# Designing a nanobody against a Mytilus CARD domain-containing protein

The target is a CARD domain-containing protein from Mytilus, and the sequence shown may be one domain of it.

Target sequence: MAETNKRIEKCLSFIKDNLTHVDSVVDKLIESDVIPMTERDSIVSKPLEREQIQSLLDVVTRKQKGDVFLAALVETKNEHVAVQIKSVKLSGEMETLGRSPTYSLTDRNVSIFITSH

Starting nanobody, numbered sequentially like the target rather than by an antibody scheme: QVQLQESGGGLVQPGGSLRLSCAASGFTGKIAAMGWFRQAPGKEREFVAASFLSSGYTNYADSVKGRFTISTDNAKNTVYLQMNSLNSGDTAVYYCAAEEIGIGGGRIIGLIQYWGQGTQVTVSS

In silico complex, binder last:
Amino acid sequence: MAETNKRIEKCLSFIKDNLTHVDSVVDKLIESDVIPMTERDSIVSKPLEREQIQSLLDVVTRKQKGDVFLAALVETKNEHVAVQIKSVKLSGEMETLGRSPTYSLTDRNVSIFITSH
Amino acid sequence: QVQLQESGGGLVQPGGSLRLSCAASGFTGKIAAMGWFRQAPGKEREFVAASFLSSGYTNYADSVKGRFTISTDNAKNTVYLQMNSLNSGDTAVYYCAAEEIGIGGGRIIGLIQYWGQGTQVTVSS
């Protein structure tokens, strides 16, 4: 739960550049009680998709609903965004120099098709 | 049982072209992405290219950008790799891979990878 929200925060540019079907994502988040219906128009009426995406991400991260967001991405043809987020390495998950250089064995959910940086 | 069947490998002269194909069958879930890795003798397996089937998002290794093109036929769960301007550094066994997203309880619970048996590509000078 908390790990997914941290991964989202490390992927903001990728999410804003690659998320599609933004109104469908918002609708899924409304259906999941993440976004109140009263906020829908304020998000989808923003003139730039990047602004719409930033607005929905502000709600997701504030409510710590990153796992629900990942599910919505898969359901709206945004699987590439979902697996990019899952592939982000958090500080405690990276190989430690000089001790035990464990590659991503502790993160079984890393995509083989997306390199994380 | 999930199966990936590769075809299209062979022997080619430098500067030549080959097209690899890989068909996926036996999936009970949804394939999110398909792609290619390669392994030359004595080297580690390395990423070549991938495509996400729903979005069309693609990713290429730097060493093949501009020379290789990945494409998909989603109806057949098939991925293709068009390889142009081949050189001796492209000689390797090419492995098809597929990635499935596991969902349980409305959450992503894991990523599942499947691998083909490989097809040999040889660029002889």
């Amino acid at each position: 739960m908390a790990e997914t929200n941290k991964r989202i925060e490390k992927c903001l540019s990728f999410i804003k550049d690659n998320l599609t079907h933004v109104d469908s994502v918002v609708d899924k988040l409304i259906e999941s009680d993440v976004i109140p219906m009263t906020e829908r128009d304020s998000i989808v009426s923003k003139p730039l998709e990047r602004e719409q995406i930033q607005s929905l991400l502000d709600v997701v991260t504030r409510k710590q609903k990153g796992d629900v967001f990942l599910a919505a991405l898969v359901e709206t043809k945004n699987e590439h965004v979902a697996v990019q987020i899952k592939s982000v390495k958090l500080s405690g998950e990276m190989e430690t120099l000089g001790r035990s250089p464990t590659y991503s064995l502790t993160d079984r959910n890393v995509s083989i098709f997306i390199t994380s940086h | 049982q999930v199966q990936l069947q590769e075809s299209g490998g062979g022997l080619v002269q430098p500067g030549g072209s080959l097209r690899l194909s890989c068909a996926a069958s036996g999936f009970t879930g949804k394939i999110a992405a398909m792609g290619w890795f390669r392994q030359a003798p004595g080297k580690e397996r390395e990423f070549v290219a991938a495509s996400f089937l729903s979005s069309g998002y693609t990713n290429y290794a730097d060493s093949v950008k501009g020379r290789f093109t990945i494409s998909t036929d989603n109806a057949k769960n098939t991925v293709y790799l068009q390889m142009n301007s081949l050189n001796s550094g492209d000689t390797a066994v090419y492995y098809c891979a597929a990635e499935e997203i596991g969902i349980g309880g409305g959450r992503i619970i894991g990523l599942i990878q499947y691998w083909g048996q490989g097809t040999q590509v040889t660029v002889s000078s």

Every structure and every effect on binding described here is computed by a predictive model, and none is measured.

## The CDR loops around target F113 and D67

Round 1 applies G35Y+E99M to the starting design. The binder's G35, in CDR1, only grazes target F113. Its E99, in CDR3, packs against target S111 and F113 and hydrogen-bonds to S111 and the I112 backbone. The pair is predicted to impair binding, so the starting design remains the current lead. The binder shifts, both new side chains merely brush target V83, and binder A33, F37 and F47 all lose their packing on F113. A tyrosine in place of glycine may crowd the space that F113 occupies, but the two edits cannot be judged separately.

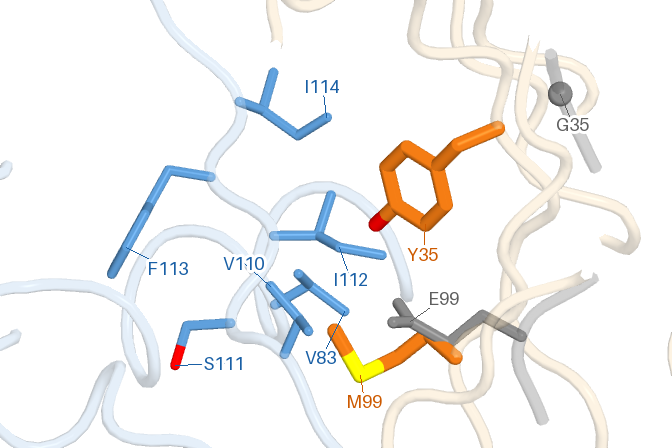
G35Y+E99M near target V83, S111, I112 and F113, with old side chains in gray, new ones in orange and target residues in blue. Only one of the repeated predictions is pictured each time, with dashes for its possible hydrogen bonds; some don't hold up in repeat predictions, and the text doesn't count them.

Round 2 makes R107Y in CDR3, where the arginine packs on the target's helical residue D67 and forms a salt bridge with it. Predicted affinity rises, and this variant becomes the current lead. The tyrosine still packs on D67, although the salt bridge is gone, as is a contact between binder L111 and target N109. An exposed ion pair often contributes little because water competes for both charges, so a rigid ring with a polar tip may serve better here.

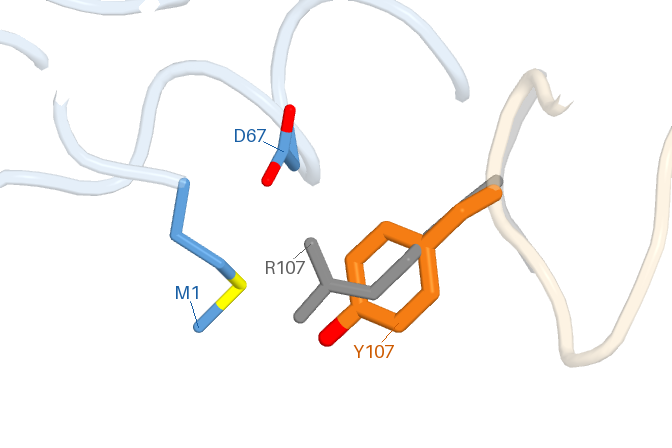
R107Y with target M1 and D67.

Round 3 combines Y57A+Y107D. The binder's Y57, in CDR2, lies against target F14 and H80, while its Y107 rests on D67. This variant is predicted to bind far worse and is set aside. The model cannot place it reliably on the target. Alanine removes a broad aromatic surface, and aspartate would bring a negative charge close to D67; either change could be responsible.

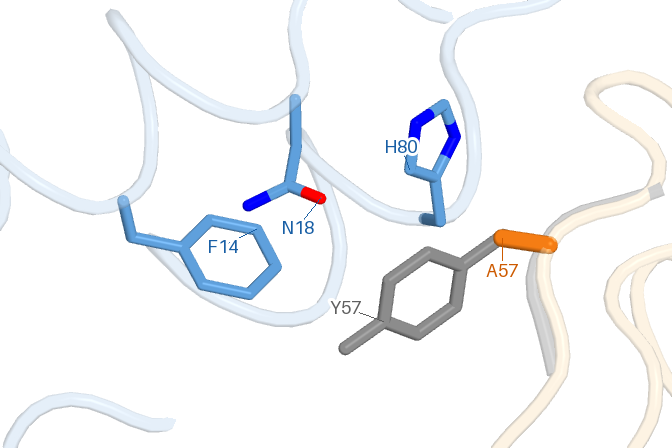
Y57A laid onto the earlier design's pose, with target F14, N18 and H80.

In round 4, A98P alters the base of CDR3, where the alanine has only marginal contact with target F113. Predicted affinity falls sharply, and the edit is dropped. No dependable complex emerges, and so small a contact hardly explains why. Proline restricts the backbone and lacks an amide hydrogen, so it may distort the strand from which CDR3 extends.

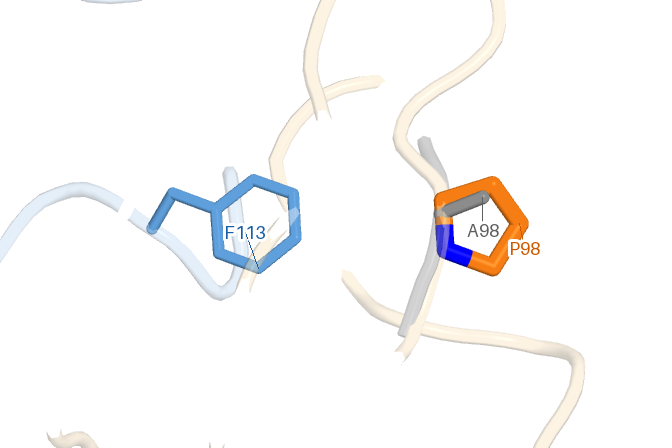
A98P laid onto the earlier design's pose, beside target F113.

Round 5 tests N59D in CDR2, where the asparagine hydrogen-bonds to the backbone of target F113. The edit is predicted to impair binding severely, and the current lead stands. The variant's position on the target is uncertain. Aspartate is nearly the same size as asparagine but is charged and cannot donate a hydrogen bond. One plausible cost is holding that negative charge close to the target's backbone.

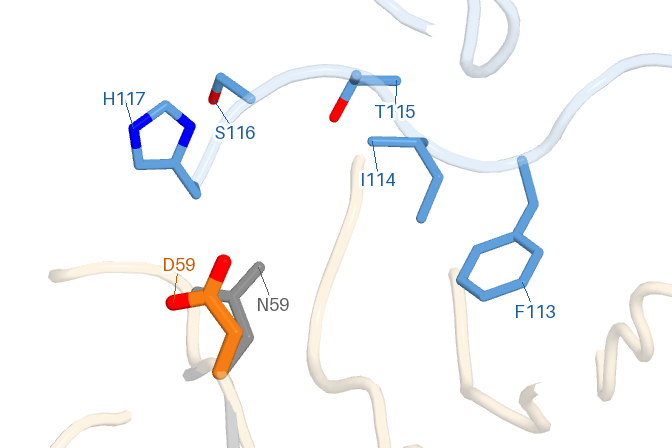
N59D beside the target segment from F113 to H117.

Round 6 makes Y107F, removing only the hydroxyl from the binder ring that packs on target D67. Predicted affinity decreases steeply, so tyrosine stays. The model finds no convincing arrangement for the complex. Both arginine and tyrosine offer a hydrogen-bond donor next to this acidic residue, whereas phenylalanine and aspartate do not. That pattern suggests a role for the hydroxyl, although no hydrogen bond from Y107 is seen in the lead.

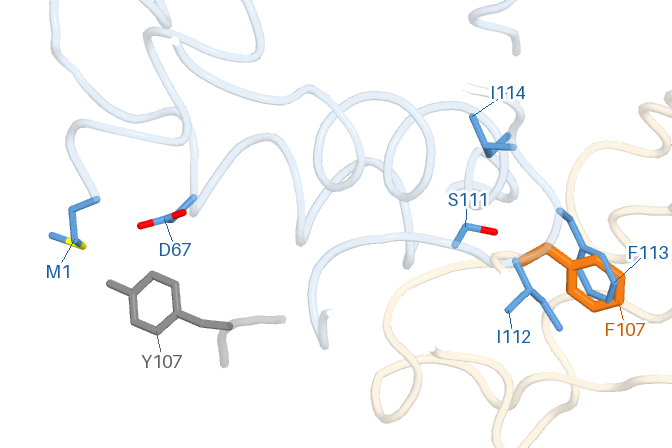
Y107F laid onto the earlier design's pose, with target M1, D67 and S111 to I114.

Round 7 introduces E99F alone, replacing the binder glutamate that packs on target S111 and F113 and hydrogen-bonds to S111 and the I112 backbone. The variant is predicted to bind worse and is not kept. The binding geometry changes: binder F99 and F47 now meet target L105, and binder F37 and R45 meet target Y103. Meanwhile, binder A33 loses F113, and F37 loses both I112 and F113. The rigid ring probably competes for the space that target F113 fills, drawing a different stretch of the target onto the binder.

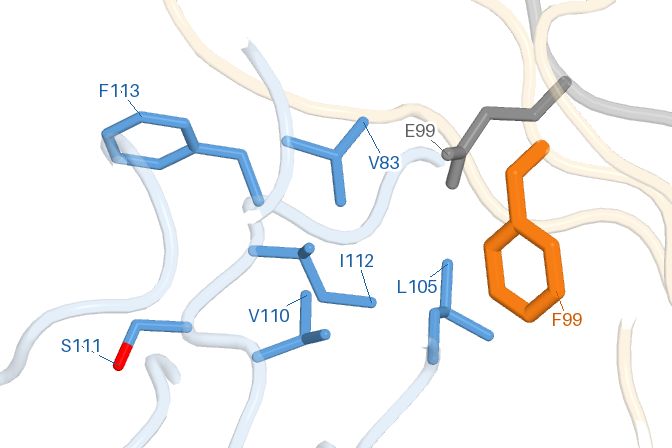
E99F among target V83, L105 and V110 to F113.

## The target surface around E79, H80 and V83

Round 8 shortens a CDR3 side chain with I101A. The isoleucine packs against target E79 and V83, both helical residues. A large drop in predicted affinity follows, and the edit is discarded. The binder no longer has a well-defined position. A methyl group probably cannot cover the nonpolar surface offered by V83 and the carbon stem of E79.

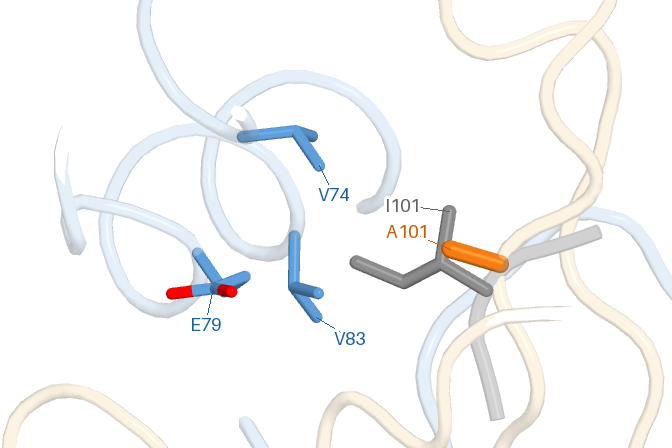
I101A with target V74, E79 and V83.

Round 9 tries I101L at the same site, keeping the size of the side chain that contacts target E79 and V83 but moving its branch point. Predicted affinity decreases, though less than with alanine, and the current lead keeps its isoleucine. Leucine packs on target V74 instead, and binder E99 gains packing on target I112. Since leucine and isoleucine are similarly hydrophobic, the difference probably lies in shape or in how each steadies the loop.

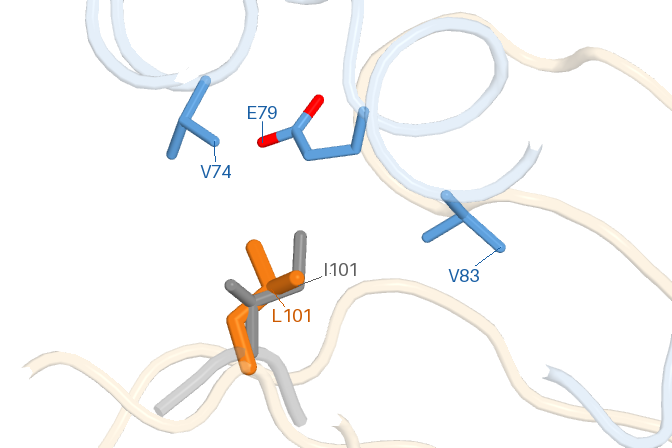
I101L with target V74, E79 and V83.

Round 10 turns to CDR2 with S55Q. The serine both packs against target H80 and hydrogen-bonds to it. Glutamine is predicted to impair binding greatly and is not carried forward. The modelled complex is too uncertain for its contacts to be read. Glutamine can also form hydrogen bonds, but its polar group sits farther from the backbone, and it may be too long for a site so close to H80.

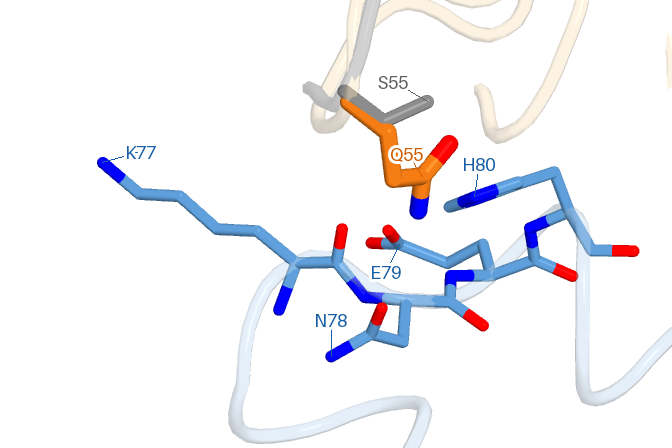
S55Q laid onto the earlier design's pose, with target K77, N78, E79 and H80.

Round 11 makes L111Y in CDR3. The binder's leucine packs on target V83, V110 and S111, and its backbone hydrogen-bonds to that of target R108. The edit is predicted to improve binding and joins R107Y in the current lead. The tyrosine lies along target N109, V110 and S111. Elsewhere, binder I101 gains target V74 while releasing V83, and binder I103 gains A71 and V74. Binder I108 loses target K86, and binder N59 loses its hydrogen bond to the F113 backbone. The larger ring seems to reseat CDR3, with added packing on the target's helix outweighing these losses.

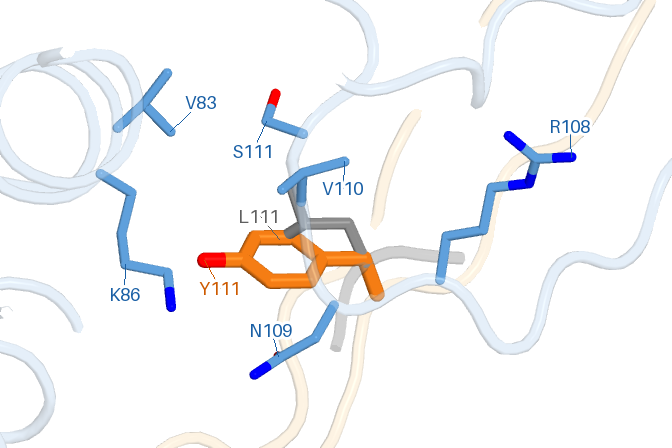
L111Y with target V83, K86 and R108 to S111.

Round 12 pairs A33M+Y114T. The binder's A33, in CDR1, packs on target F113, while its Y114, at the end of CDR3, has no persistent contact with the target. Predicted affinity falls a long way, and neither edit is retained. Methionine reaches target V83 as well as F113, threonine makes no lasting contact, and the binder moves. The longer side chain may wedge the partners out of alignment, or Y114 may support CDR3 from within the binder. Either way, an added contact does not guarantee a better design.

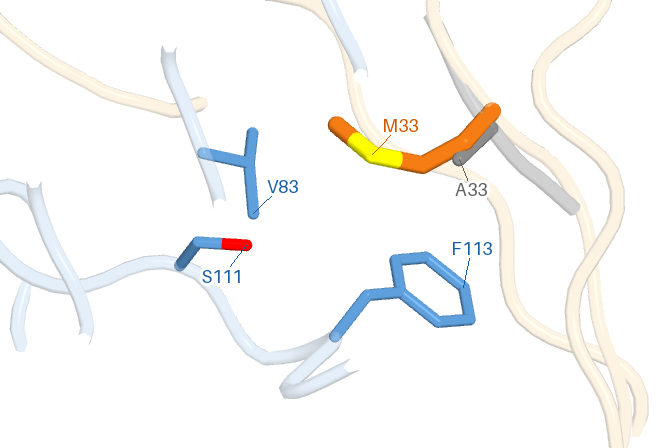
A33M with target V83, S111 and F113.

Round 13 applies E99Q+Y114L. Binder E99 still has its hydrogen bonds and packing along target S111 to F113, and binder Y114 still makes no regular contact with the target. The variant is predicted to bind much worse, leaving the current lead unchanged. There is no trustworthy complex to inspect. Glutamine preserves the shape of glutamate while removing its charge, but the loss of Y114, shared with the previous round, could equally account for the result.

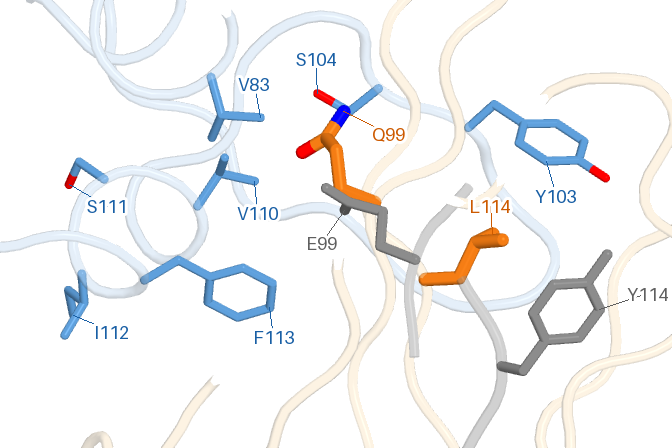
E99Q+Y114L with target V83, Y103, S104 and V110 to F113.

Round 14 adds a hydroxyl in CDR2 through F52Y. The phenylalanine packs against target E79, H80 and V83. The edit is predicted to impair binding heavily and is left behind. Tyrosine retains only H80 as the binder shifts, and two CDR3 contacts disappear: binder I103 with target A71, and binder Y107 with target V68. The ring probably sits in a snug site with neither room nor a partner for a hydroxyl. The same chemical group is thus favored at binder position 107 and disfavored at 52.

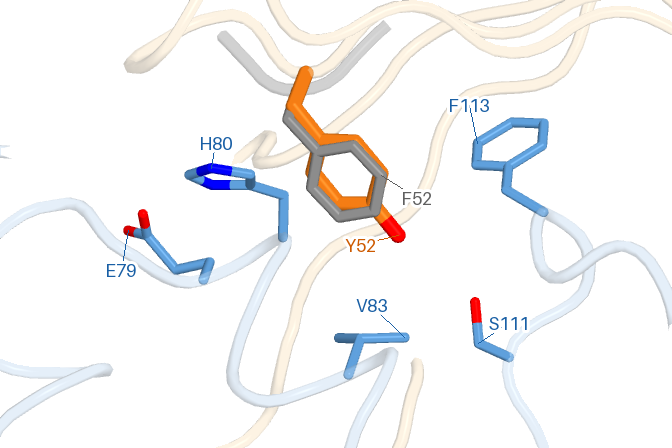
F52Y among target E79, H80, V83, S111 and F113.

Round 15 combines Y111V+Y114Q. The binder's Y111 covers target N109, V110 and S111, whereas its Y114 has no stable partner on the target. Predicted affinity decreases greatly, and the current lead retains both tyrosines. The model gives no secure placement for this variant. Valine may be too short to cover the target loop, but Y114 has again been replaced, so the cause remains ambiguous.

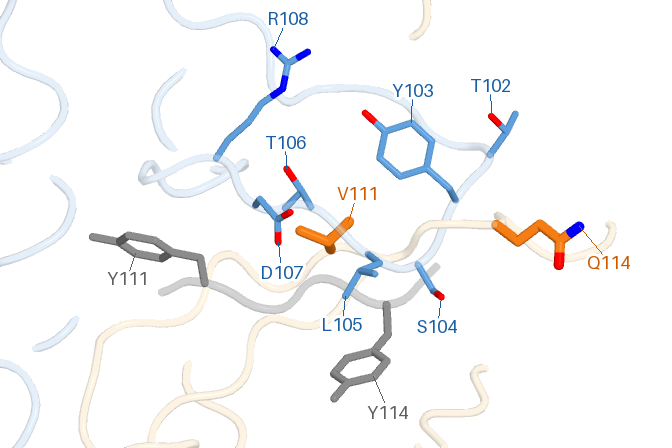
Y111V+Y114Q laid onto the earlier design's pose, with target T102 to R108.

## CDR2 beside target K77 and T115

Round 16 makes S54R+E99L. The binder's S54, in CDR2, packs on target K77, and its E99 hydrogen-bonds to target S111 and the I112 backbone while packing on S111 and F113. Predicted affinity increases, and both edits enter the current lead. R54 keeps the K77 contact, hydrogen-bonds to the backbone of target V74 and forms a salt bridge with target E79, which binder K30 gives up. L99 packs on F113 without the glutamate's hydrogen bonds. Binder Y111 gains target K86 and releases N109 and S111.

Arginine plausibly helps by reaching two polar partners at once, and leucine may fit beside F113 where the bulkier phenylalanine does not. Neither edit is tested alone, so leucine could be helpful or merely tolerated.

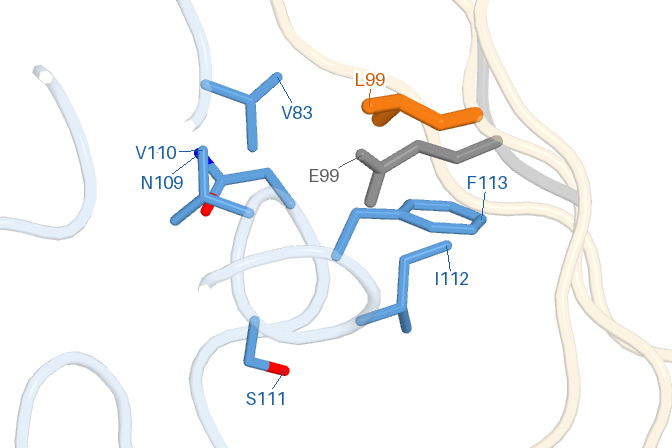
E99L with target V83 and N109 to F113.

Round 17 tests N59S in CDR2, where the asparagine now only skims target T115. Predicted affinity is essentially unchanged, and the current lead is kept. Serine touches T115 just as lightly, the binder shifts, and binder Y111 loses its packing on target V110. Position 59 appears to contribute little by this stage. Its tolerance of a neutral serine is consistent with charge being the difficulty in N59D, although that edit was made in an earlier design.

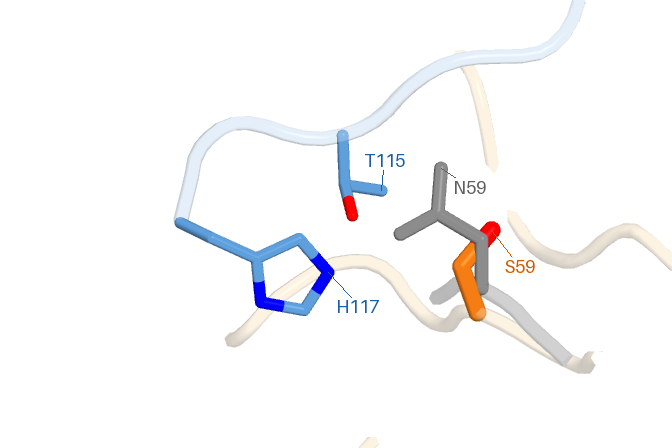
N59S beside target T115 and H117.

## What this target wants from a binder

The best design overall is the one from round 16, carrying S54R+E99L+R107Y+L111Y. It is predicted to bind far better than the starting nanobody, and its interface is modelled with confidence.

Final sequence: QVQLQESGGGLVQPGGSLRLSCAASGFTGKIAAMGWFRQAPGKEREFVAASFLRSGYTNYADSVKGRFTISTDNAKNTVYLQMNSLNSGDTAVYYCAALEIGIGGGYIIGYIQYWGQGTQVTVSS

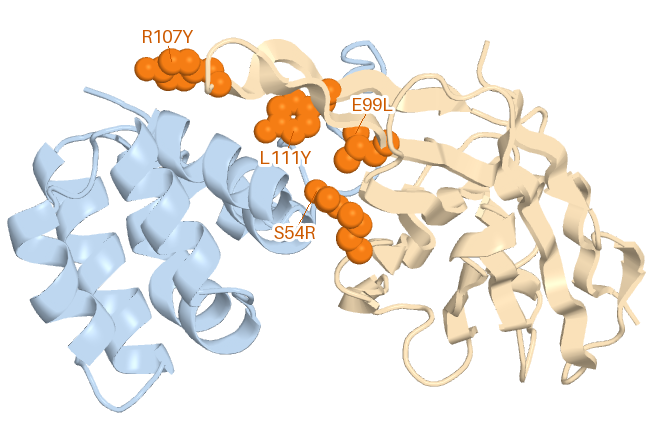
The whole final complex, with the target in pale blue, the binder in pale orange and side chains that differ from the start as orange spheres.

The predictions favor a close-fitting, largely nonpolar cradle for the target's I112 and F113. Binder A33, F47, A50 and L99 surround F113, while F37, Q113 and W115 meet I112. Variants with larger side chains at binder position 33 or 35, or a ring at 99, shift the complex and fare worse, although only the ring is tested alone.

On the target's helices, the predictions favor precise shapes. Binder F52 covers E79, H80 and V83, and the small, polar S55 hydrogen-bonds to H80, with Y57 packing alongside on F14, N18 and H80. Binder I101, I103 and I108 gather around target V74, with isoleucine preferred over leucine or alanine at 101. Tyrosine is the best residue tried at binder 107, against target D67 and V68, and at 111, against K86 and V110. The favored design also pairs binder R54 with target E79 and binder E44 with target R99.

The predictions argue against a hydroxyl on the binder's ring at 52, glutamine at 55, aspartate at 59, proline at 98 and phenylalanine at 107. They also suggest leaving binder Y114 in place: it makes no steady contact with the target, yet every variant that replaces it, always alongside another edit, is predicted to bind far worse.